Researcher: Which surface does this nanobody cover on its target, a VRR-NUC domain-containing protein from an Elusimicrobiota bacterium?

The target sequence is: MNIEHGHQVALVNWWALEANRRGIDARTLVAIPNQGRAGGWRQARRGAYMKAEGQRAGMPDLVLFIPSQGYHGLAIELKAPSKTARLSPAQNEMMKILSGQGYVAVVAWGWEDAKDQILSYLGAAR

The starting nanobody is: QVQLVESGGGLVQAGGSLRLSCAASGSISNVFRVGWYRQAPGKQRELVAAIYTNGFTNYADSVKGRFTLSRDNAKNTVYLQMNSLKPEDTAVYYCNVQDVDDYWGQGTQVTVSS

Backbone model:
């Protein structure tokens, strides 16, 4: 289990409680499936199949499908709280594409940073 | 490689103001995010304010209405105007620029006395 997976699970668990407290459906925070990291011919063939169905490299780990503050939603790339973590070029490009289409796109180091950014995005919500 | 140099920190009494500056050695006009994080002793680093590519400006709840983030793209400089300072604002403030690479300054100390 990688460290980022543990943080993503923690964030999703927190959102389940926070969404319930707010009267919001917890399914508004949606994980975007990644292609497998393991190499080899079977993973390459699965990757090509998913790409043909519209899967895009660099999609953020999570999207919150709640409009707020004039934006359509919040996309979150979740990184371990290591200062050496960086965006791939594909991640950076996709985050900028989403930003240009009216989404807020953020990078969060650890689930607590991501929690704070979700709260800030929702703000005083009206 | 982008280098970031913070300035403007110091000691100030509660209710006072400071303006932090972050000078970047390269262009910041097309980066993903520019902004400020802070870290108080014994605490995790937290977001203070950030401007994202599409103009969204994100403020921590604890600083909304008191702090204003701005940038001057011609000077490659990011500013944090901090008004109505409180002792709980005491921290090392770090400038952050995020694109493919993640760039951080060395930090500037802000100390707010009661």
């Amino acid at each position: 289990m990688n460290i980022e997976h543990g943080h993503q699970v923690a964030l999703v668990n927190w959102w389940a409680l926070e969404a319930n407290r707010r009267g919001i459906d917890a399914r508004t925070l949606v994980a975007i499936p990644n292609q497998g990291r393991a190499g080899g011919w079977r993973q390459a063939r699965r990757g090509a199949y998913m790409k043909a169905e519209g899967q895009r490299a660099g999609m953020p780990d999570l999207v919150l499908f709640i409009p707020s503050q004039g934006y359509h939603g919040l996309a979150i790339e979740l990184k371990a709280p290591s200062k050496t973590a960086r965006l791939s070029p594909a991640q950076n490009e996709m985050m900028k594409i989403l930003s240009g289409q009216g989404y807020v796109a953020v990078v969060a180091w650890g689930w607590e940073d991501a929690k704070d950014q979700i709260l800030s995005y929702l703000g005083a919500a009206r | 490689q982008v280098q970031l140099v913070e300035s403007g920190g110091g000691l100030v009494q509660a209710g006072g103001s400071l303006r932090l500056s972050c000078a970047a050695s390269g262009s910041i006009s097309n980066v993903f995010r520019v902004g400020w994080y802070r870290q108080a002793p014994g605490k995790q680093r937290e977001l203070v304010a950030a401007i994202y590519t599409n103009g969204f400006t994100n403020y921590a709840d604890s600083v909304k209405g008191r702090f204003t983030l701005s940038r001057d793209n011609a000077k490659n400089t990011v500013y944090l105007q901090m008004n109505s300072l409180k002792p709980e604002d005491t921290a090392v403030y770090y400038c952050n620029v995020q694109d493919v690479d993640d760039y951080w300054g060395q930090g500037t100390q802000v100390t707010v006395s009661s």

Modeller: It covers parts of two helices, a strand and nearby loops, with both charged and hydrophobic side chains. All structures and binding outcomes here are computed predictions, with no assay behind them. Numbering is sequential along each chain, without an antibody scheme. Mutations are always in the binder, and each variant is compared with the template, the best design so far.

Researcher: Does mutating Asn58 to Glu in CDR2 and Asp99 to His in CDR3 gain or lose affinity?

Modeller: It loses predicted affinity. One acid is added and another removed, but neither the start nor the variant can be placed reliably on the target, so contacts offer no explanation.

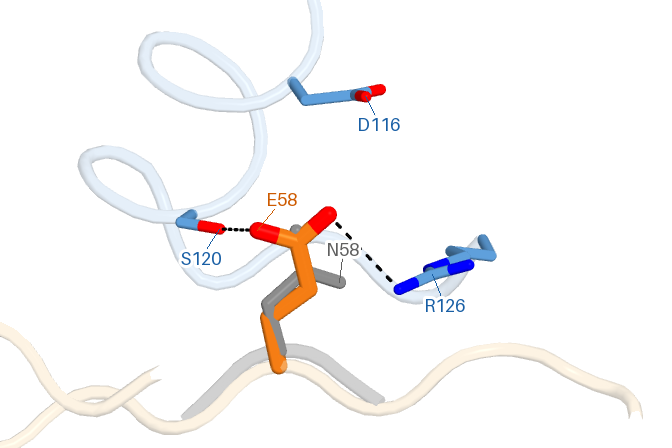
Asn58 to Glu near target Asp116, Ser120 and Arg126, with the old binder laid onto the new pose, the old side chain gray, the new orange and the target blue. The close-ups each come from a single predicted structure, whose polar contacts are dashed; a bond that most other predictions lack is treated as absent in the text.

Researcher: Can I order Asn30 to Ile with Phe32 to Leu, both in CDR1, without losing binding?

Modeller: No, predicted binding drops. An amide and an aromatic ring both give way to aliphatic side chains, and the placement stays too uncertain to blame either.

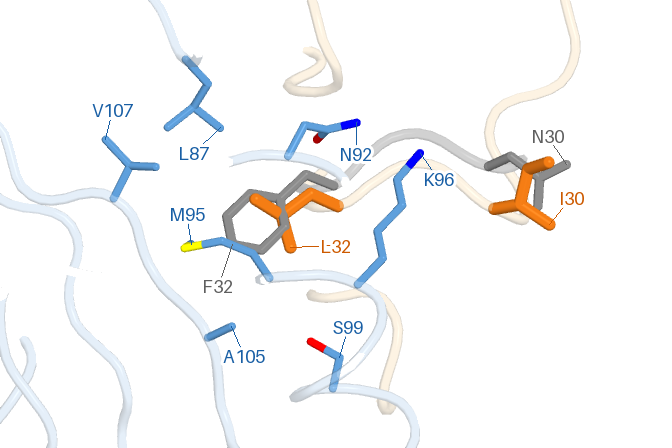
Asn30 to Ile and Phe32 to Leu near target Met95, Lys96 and Ser99.

Researcher: Is Asn54 to Asp, in CDR2, an improvement?

Modeller: No, it is a predicted regression. Asp keeps the shape but trades a hydrogen-bond donor for a negative charge. Without a dependable pose, I cannot say which matters.

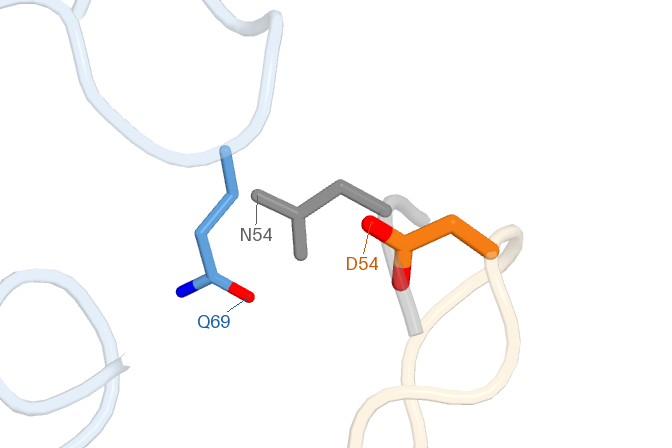
Asn54 to Asp near target Gln69, with the old binder laid onto the new pose.

Researcher: With Thr53 to Ile, also in CDR2, does the binder hold on any differently?

Modeller: Yes, it is predicted to hold better, and this becomes the template. A credible pose emerges, with Ile53 against the target's Lys96. Lysine has a long hydrocarbon stem beneath its charge, which plausibly suits Ile better than the smaller, polar Thr.

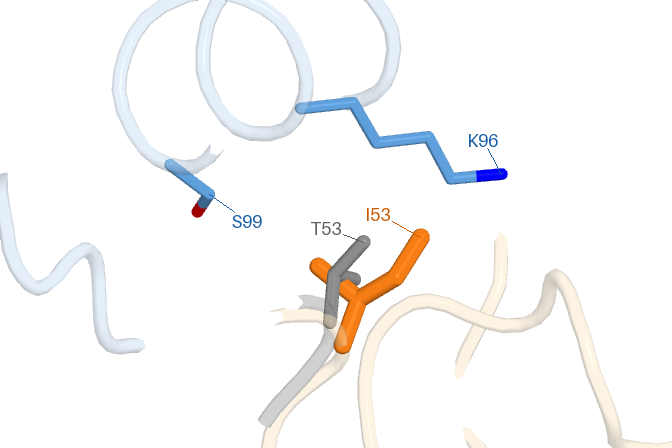
Thr53 to Ile beside target Lys96 and Ser99.

Researcher: Does Phe56 to Thr in CDR2 gain or lose affinity?

Modeller: It loses a great deal of predicted affinity. Phe56 rests against the target's Tyr71, Val104 and Tyr121, and with Thr the pose becomes unreliable. A short polar side chain probably cannot cover that largely aromatic patch.

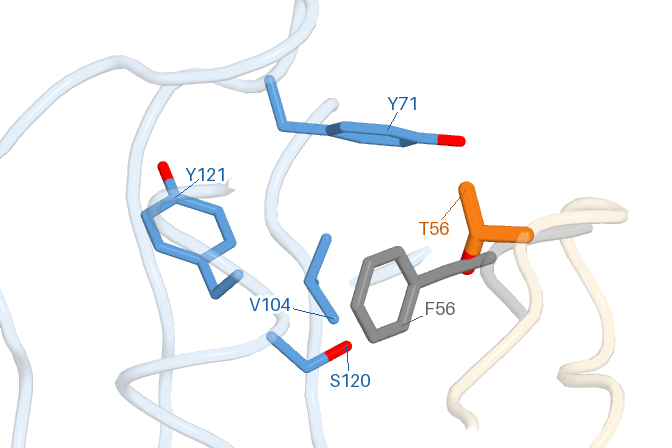
Phe56 to Thr near target Tyr71, Val104 and Tyr121, with the variant laid onto the template's pose.

Researcher: Can I order Phe56 to Gly and keep binding?

Modeller: No, predicted binding falls sharply. Gly offers no side chain to the same patch and makes the loop more flexible. The pose is again uncertain, consistent with the ring acting as an anchor.

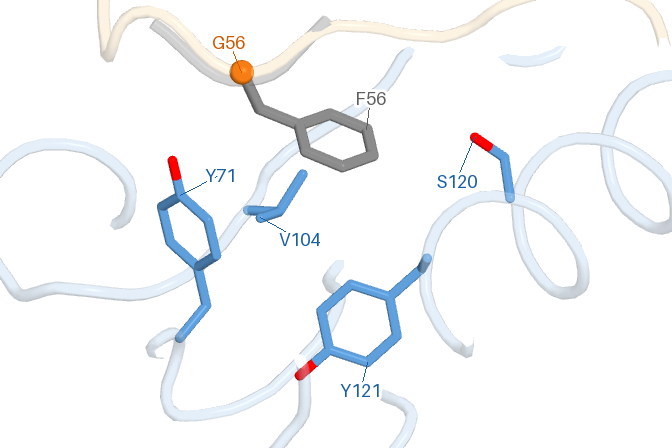
Phe56 to Gly near target Tyr71, Val104 and Tyr121, with the variant laid onto the template's pose.

Researcher: Does Tyr52 to Gln in CDR2 improve binding?

Modeller: No, the prediction is worse. Tyr52 lies against the target's Val106 and hydrogen-bonds to its Gln117, while the variant has no settled placement. Gln can make hydrogen bonds, but presumably lacks the flat, rigid surface to do both jobs.

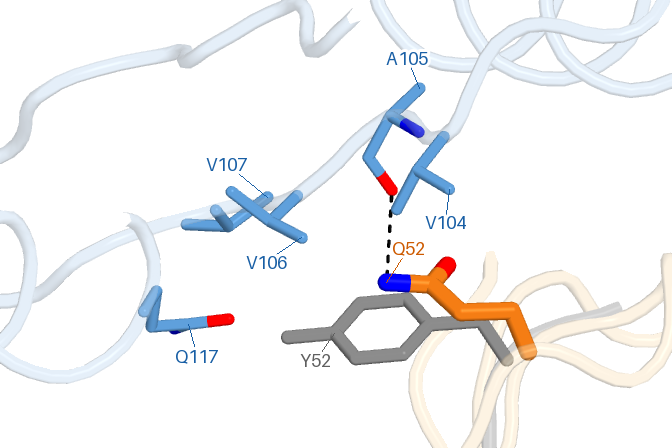
Tyr52 to Gln near target Val106 and Gln117.

Researcher: Does Ile53 to Arg, with Asp101 to Asn in CDR3, change the hold?

Modeller: Yes, the predicted hold weakens, and the pose turns doubtful. Arg would put a positive charge by the target's Lys96, where Ile made contact, and Asn gives up a salt bridge with the target's Arg86. Either could contribute.

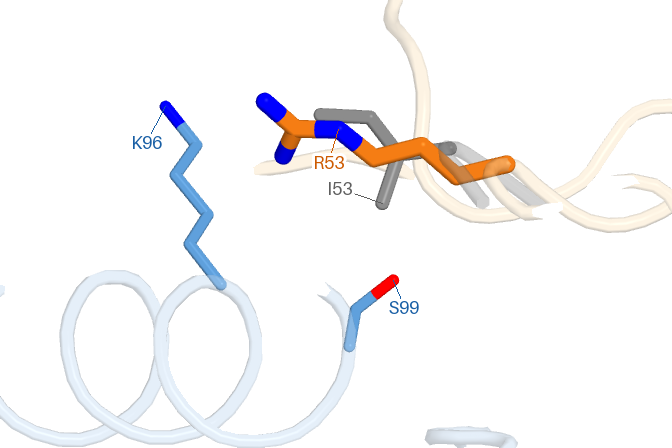
Ile53 to Arg near target Lys96 and Ser99.

Researcher: Is affinity gained or lost by Tyr52 to Pro with Val100 to Ala in CDR3?

Modeller: Much predicted affinity is lost, along with any trustworthy pose. Pro removes the ring and hydroxyl at 52 and constrains the backbone. Val100 touches the target's Asn92 and makes a backbone-to-backbone hydrogen bond with its Leu87. Ala could keep that bond but offers less surface. The two effects cannot be separated.

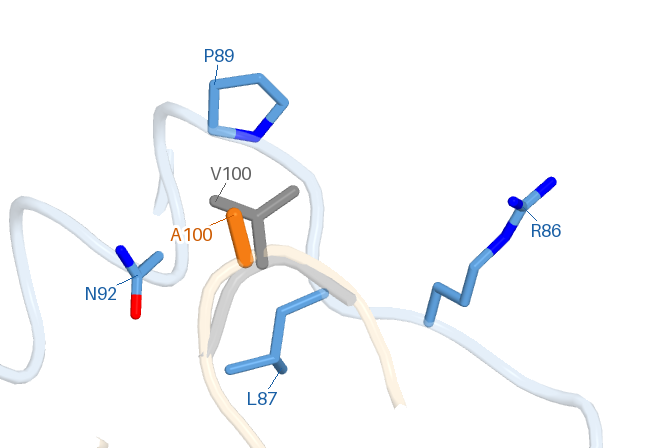
Val100 to Ala near target Leu87, Pro89 and Asn92.

Researcher: Can I order Phe32 to Leu with Phe56 to Tyr without losing binding?

Modeller: Yes, predicted binding improves, and both enter the template. Tyr56 keeps the ring's contacts with the target's Tyr71, Val104 and Tyr121, and adds a hydrogen bond to Tyr71 involving the backbone. Phe32 touched the target's Met95, Lys96 and Ala105, whereas Leu keeps only Met95. The binder's Asn54 also gains a hydrogen bond to the backbone of target Ser99. The new bonds may explain the gain, but neither mutation is tested alone.

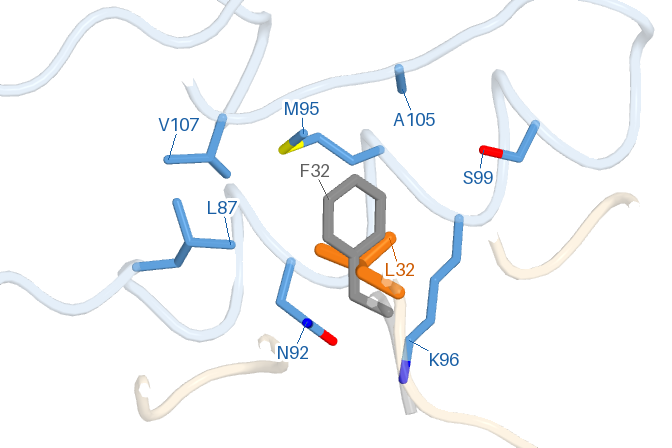
Phe32 to Leu near target Met95, Lys96 and Ala105.

Researcher: Is Asn58 to Tyr with Asp99 to Glu an improvement?

Modeller: No, predicted binding is about level, so the template stays. Asn58 only grazes the target's Gln117 and Ser120, and Tyr settles against Ser120 with no evident benefit. Glu99, like Asp, hydrogen-bonds to the target's Asn92 and forms a salt bridge with its Lys96.

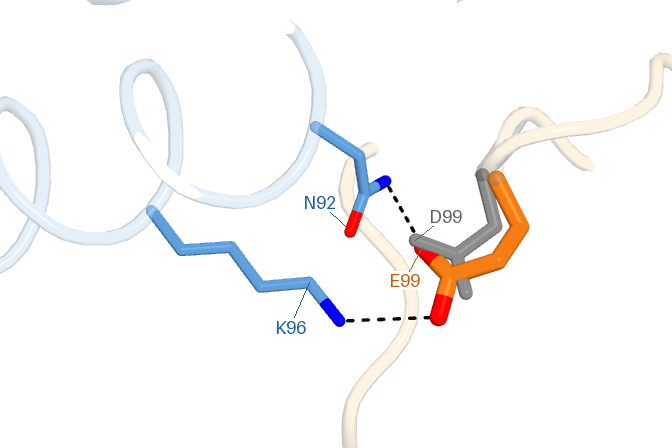
Asp99 to Glu, from the double mutant, beside target Asn92 and Lys96.

Researcher: Does Asp99 to Glu alone alter the hold?

Modeller: Not really, the prediction is much the same, and Asp stays. Both polar contacts survive, so the site appears to tolerate a longer acid. This also suggests that Tyr58 made little difference in the pair.

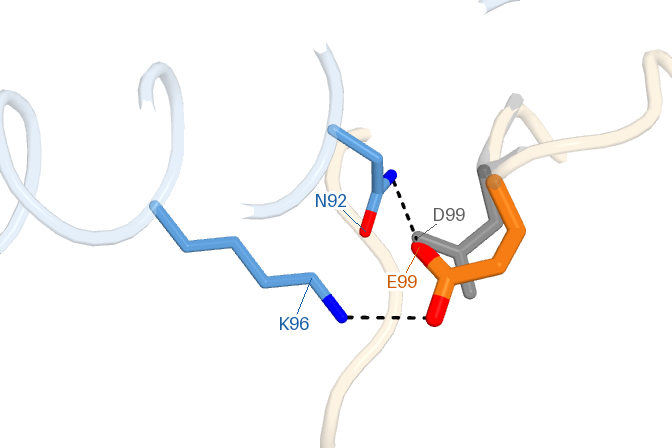
Asp99 to Glu beside target Asn92 and Lys96.

Researcher: Does Val100 to Glu with Asp101 to Lys gain or lose affinity?

Modeller: It gains predicted affinity, and both are carried forward. Glu100 keeps the backbone bond to the target's Leu87 and the contact with Asn92, and also reaches Pro89. Lys101 lies against the target's Arg86, replacing a salt bridge with neighbouring positive charges, and the binder's Asp102 loses contact with target Trp109. Extra packing may offset those costs, but the contacts do not fully explain the gain or assign it to one mutation.

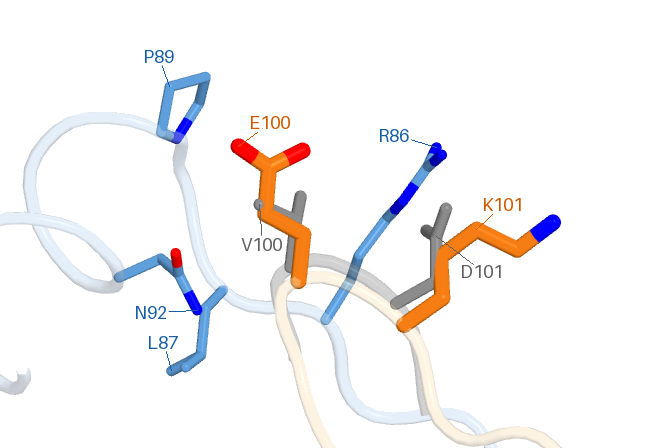
Val100 to Glu and Asp101 to Lys near target Arg86, Leu87, Pro89 and Asn92.

Researcher: Can I order Gly55 to Leu in CDR2 and keep binding?

Modeller: Yes, predicted binding holds steady, though the template keeps Gly. Both residues merely brush the target's Tyr71, so the added bulk seems to find little to grip.

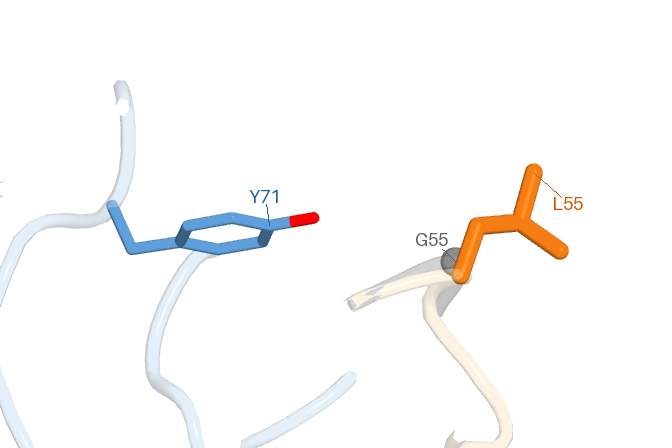
Gly55 to Leu beside target Tyr71.

Researcher: Does Asp99 to Ala improve binding?

Modeller: No, it is a large predicted regression, leaving the placement uncertain. Ala can supply neither the hydrogen bond to the target's Asn92 nor the salt bridge to its Lys96. Since Glu is tolerated, the carboxylate is probably what counts.

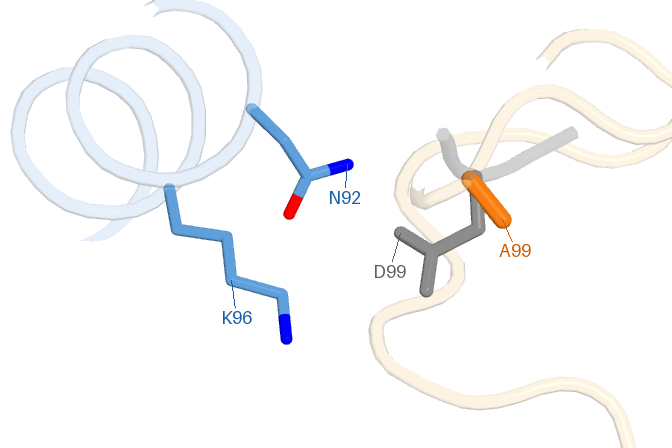
Asp99 to Ala near target Asn92 and Lys96.

Researcher: Does Asn54 to Thr change the hold?

Modeller: Yes, the predicted hold is far weaker. Asn54 hydrogen-bonds to the backbone of the target's Ser99 and Tyr103, while Thr still touches Ser99 but makes neither bond. Elsewhere, the binder's Tyr37 and Asp102 meet target Trp109, Asp102 also meets target Ala85, and Lys101 leaves target Arg86. The new contacts do not compensate. The amide's reach and donor group likely matter, which would fit the earlier result with Asp.

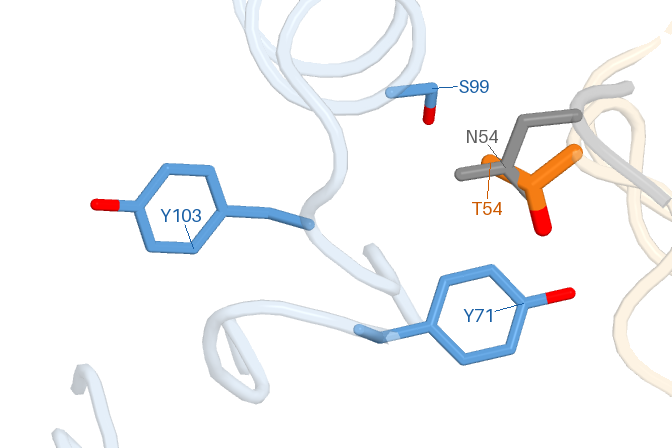
Asn54 to Thr near target Tyr71, Ser99 and Tyr103.

Researcher: Does Tyr56 to Asn with Glu100 to Val gain or lose affinity?

Modeller: It loses heavily in the prediction, and no convincing pose remains. Asn removes the ring from the target's Tyr71, Val104 and Tyr121, while Val replaces the residue that reached its Pro89. Earlier templates docked with Val100, so I suspect the ring, although Val was then paired with Asp101.

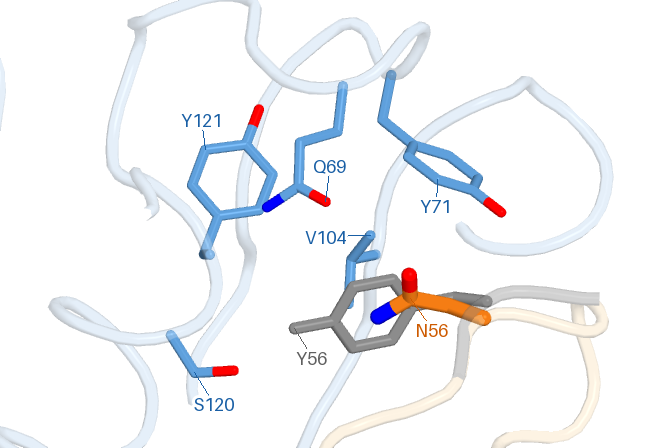
Tyr56 to Asn near target Tyr71, Val104 and Tyr121.

Researcher: Can I order Tyr56 to Leu with Asp99 to His without losing binding?

Modeller: No, predicted binding drops steeply, and the pose is unresolved. Leu is hydrophobic but has no ring for the target's tyrosines, and His removes the acid facing its Lys96. With both changed, this cannot show whether Leu alone would serve.

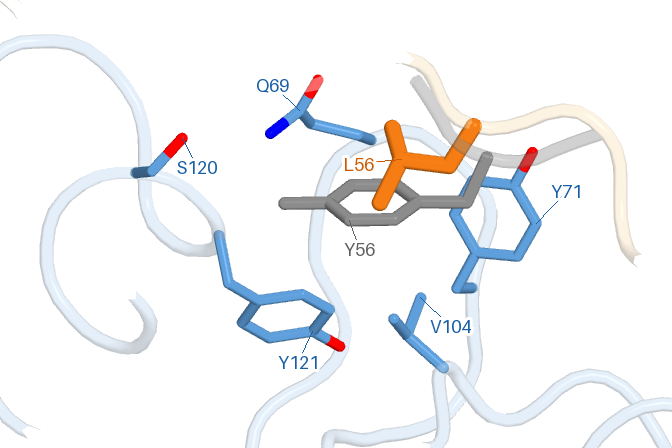
Tyr56 to Leu near target Tyr71, Val104 and Tyr121.

Researcher: Which design is best overall?

Modeller: The one combining Phe32 to Leu, Thr53 to Ile, Phe56 to Tyr, Val100 to Glu and Asp101 to Lys. It is predicted to bind far better than the start, with a moderately confident interface.

Its sequence is: QVQLVESGGGLVQAGGSLRLSCAASGSISNVLRVGWYRQAPGKQRELVAAIYINGYTNYADSVKGRFTLSRDNAKNTVYLQMNSLKPEDTAVYYCNVQDEKDYWGQGTQVTVSS

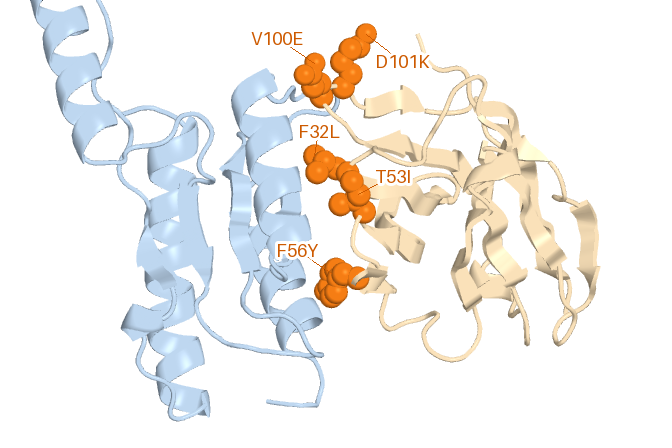
The final complex, with the target pale blue, the binder pale orange and side chains that differ from the start as orange spheres.

Researcher: What does this target want from a binder?

Modeller: In CDR2, the predictions favor an aromatic ring at 56 against the target's Tyr71, Val104 and Tyr121, and Tyr at 52 to meet its Val106 and Gln117. They favor hydrophobic Ile at 53 beside target Lys96, and Asn at 54 to bond with the backbone of target Ser99 and Tyr103. In CDR3, they favor an acid at 99, either Asp or Glu, for the target's Asn92 and Lys96.

Glu100 and Lys101, along the target's stretch from Arg86 to Asn92, are supported only as a pair. Likewise Leu32, which ends up against target Met95 and Lys96, is supported only alongside Tyr56. Positions 55 and 58 accept some extra bulk without predicted gain. The changes to avoid are losing the ring at 52 or 56, replacing the amide at 54 and removing the negative charge at 99.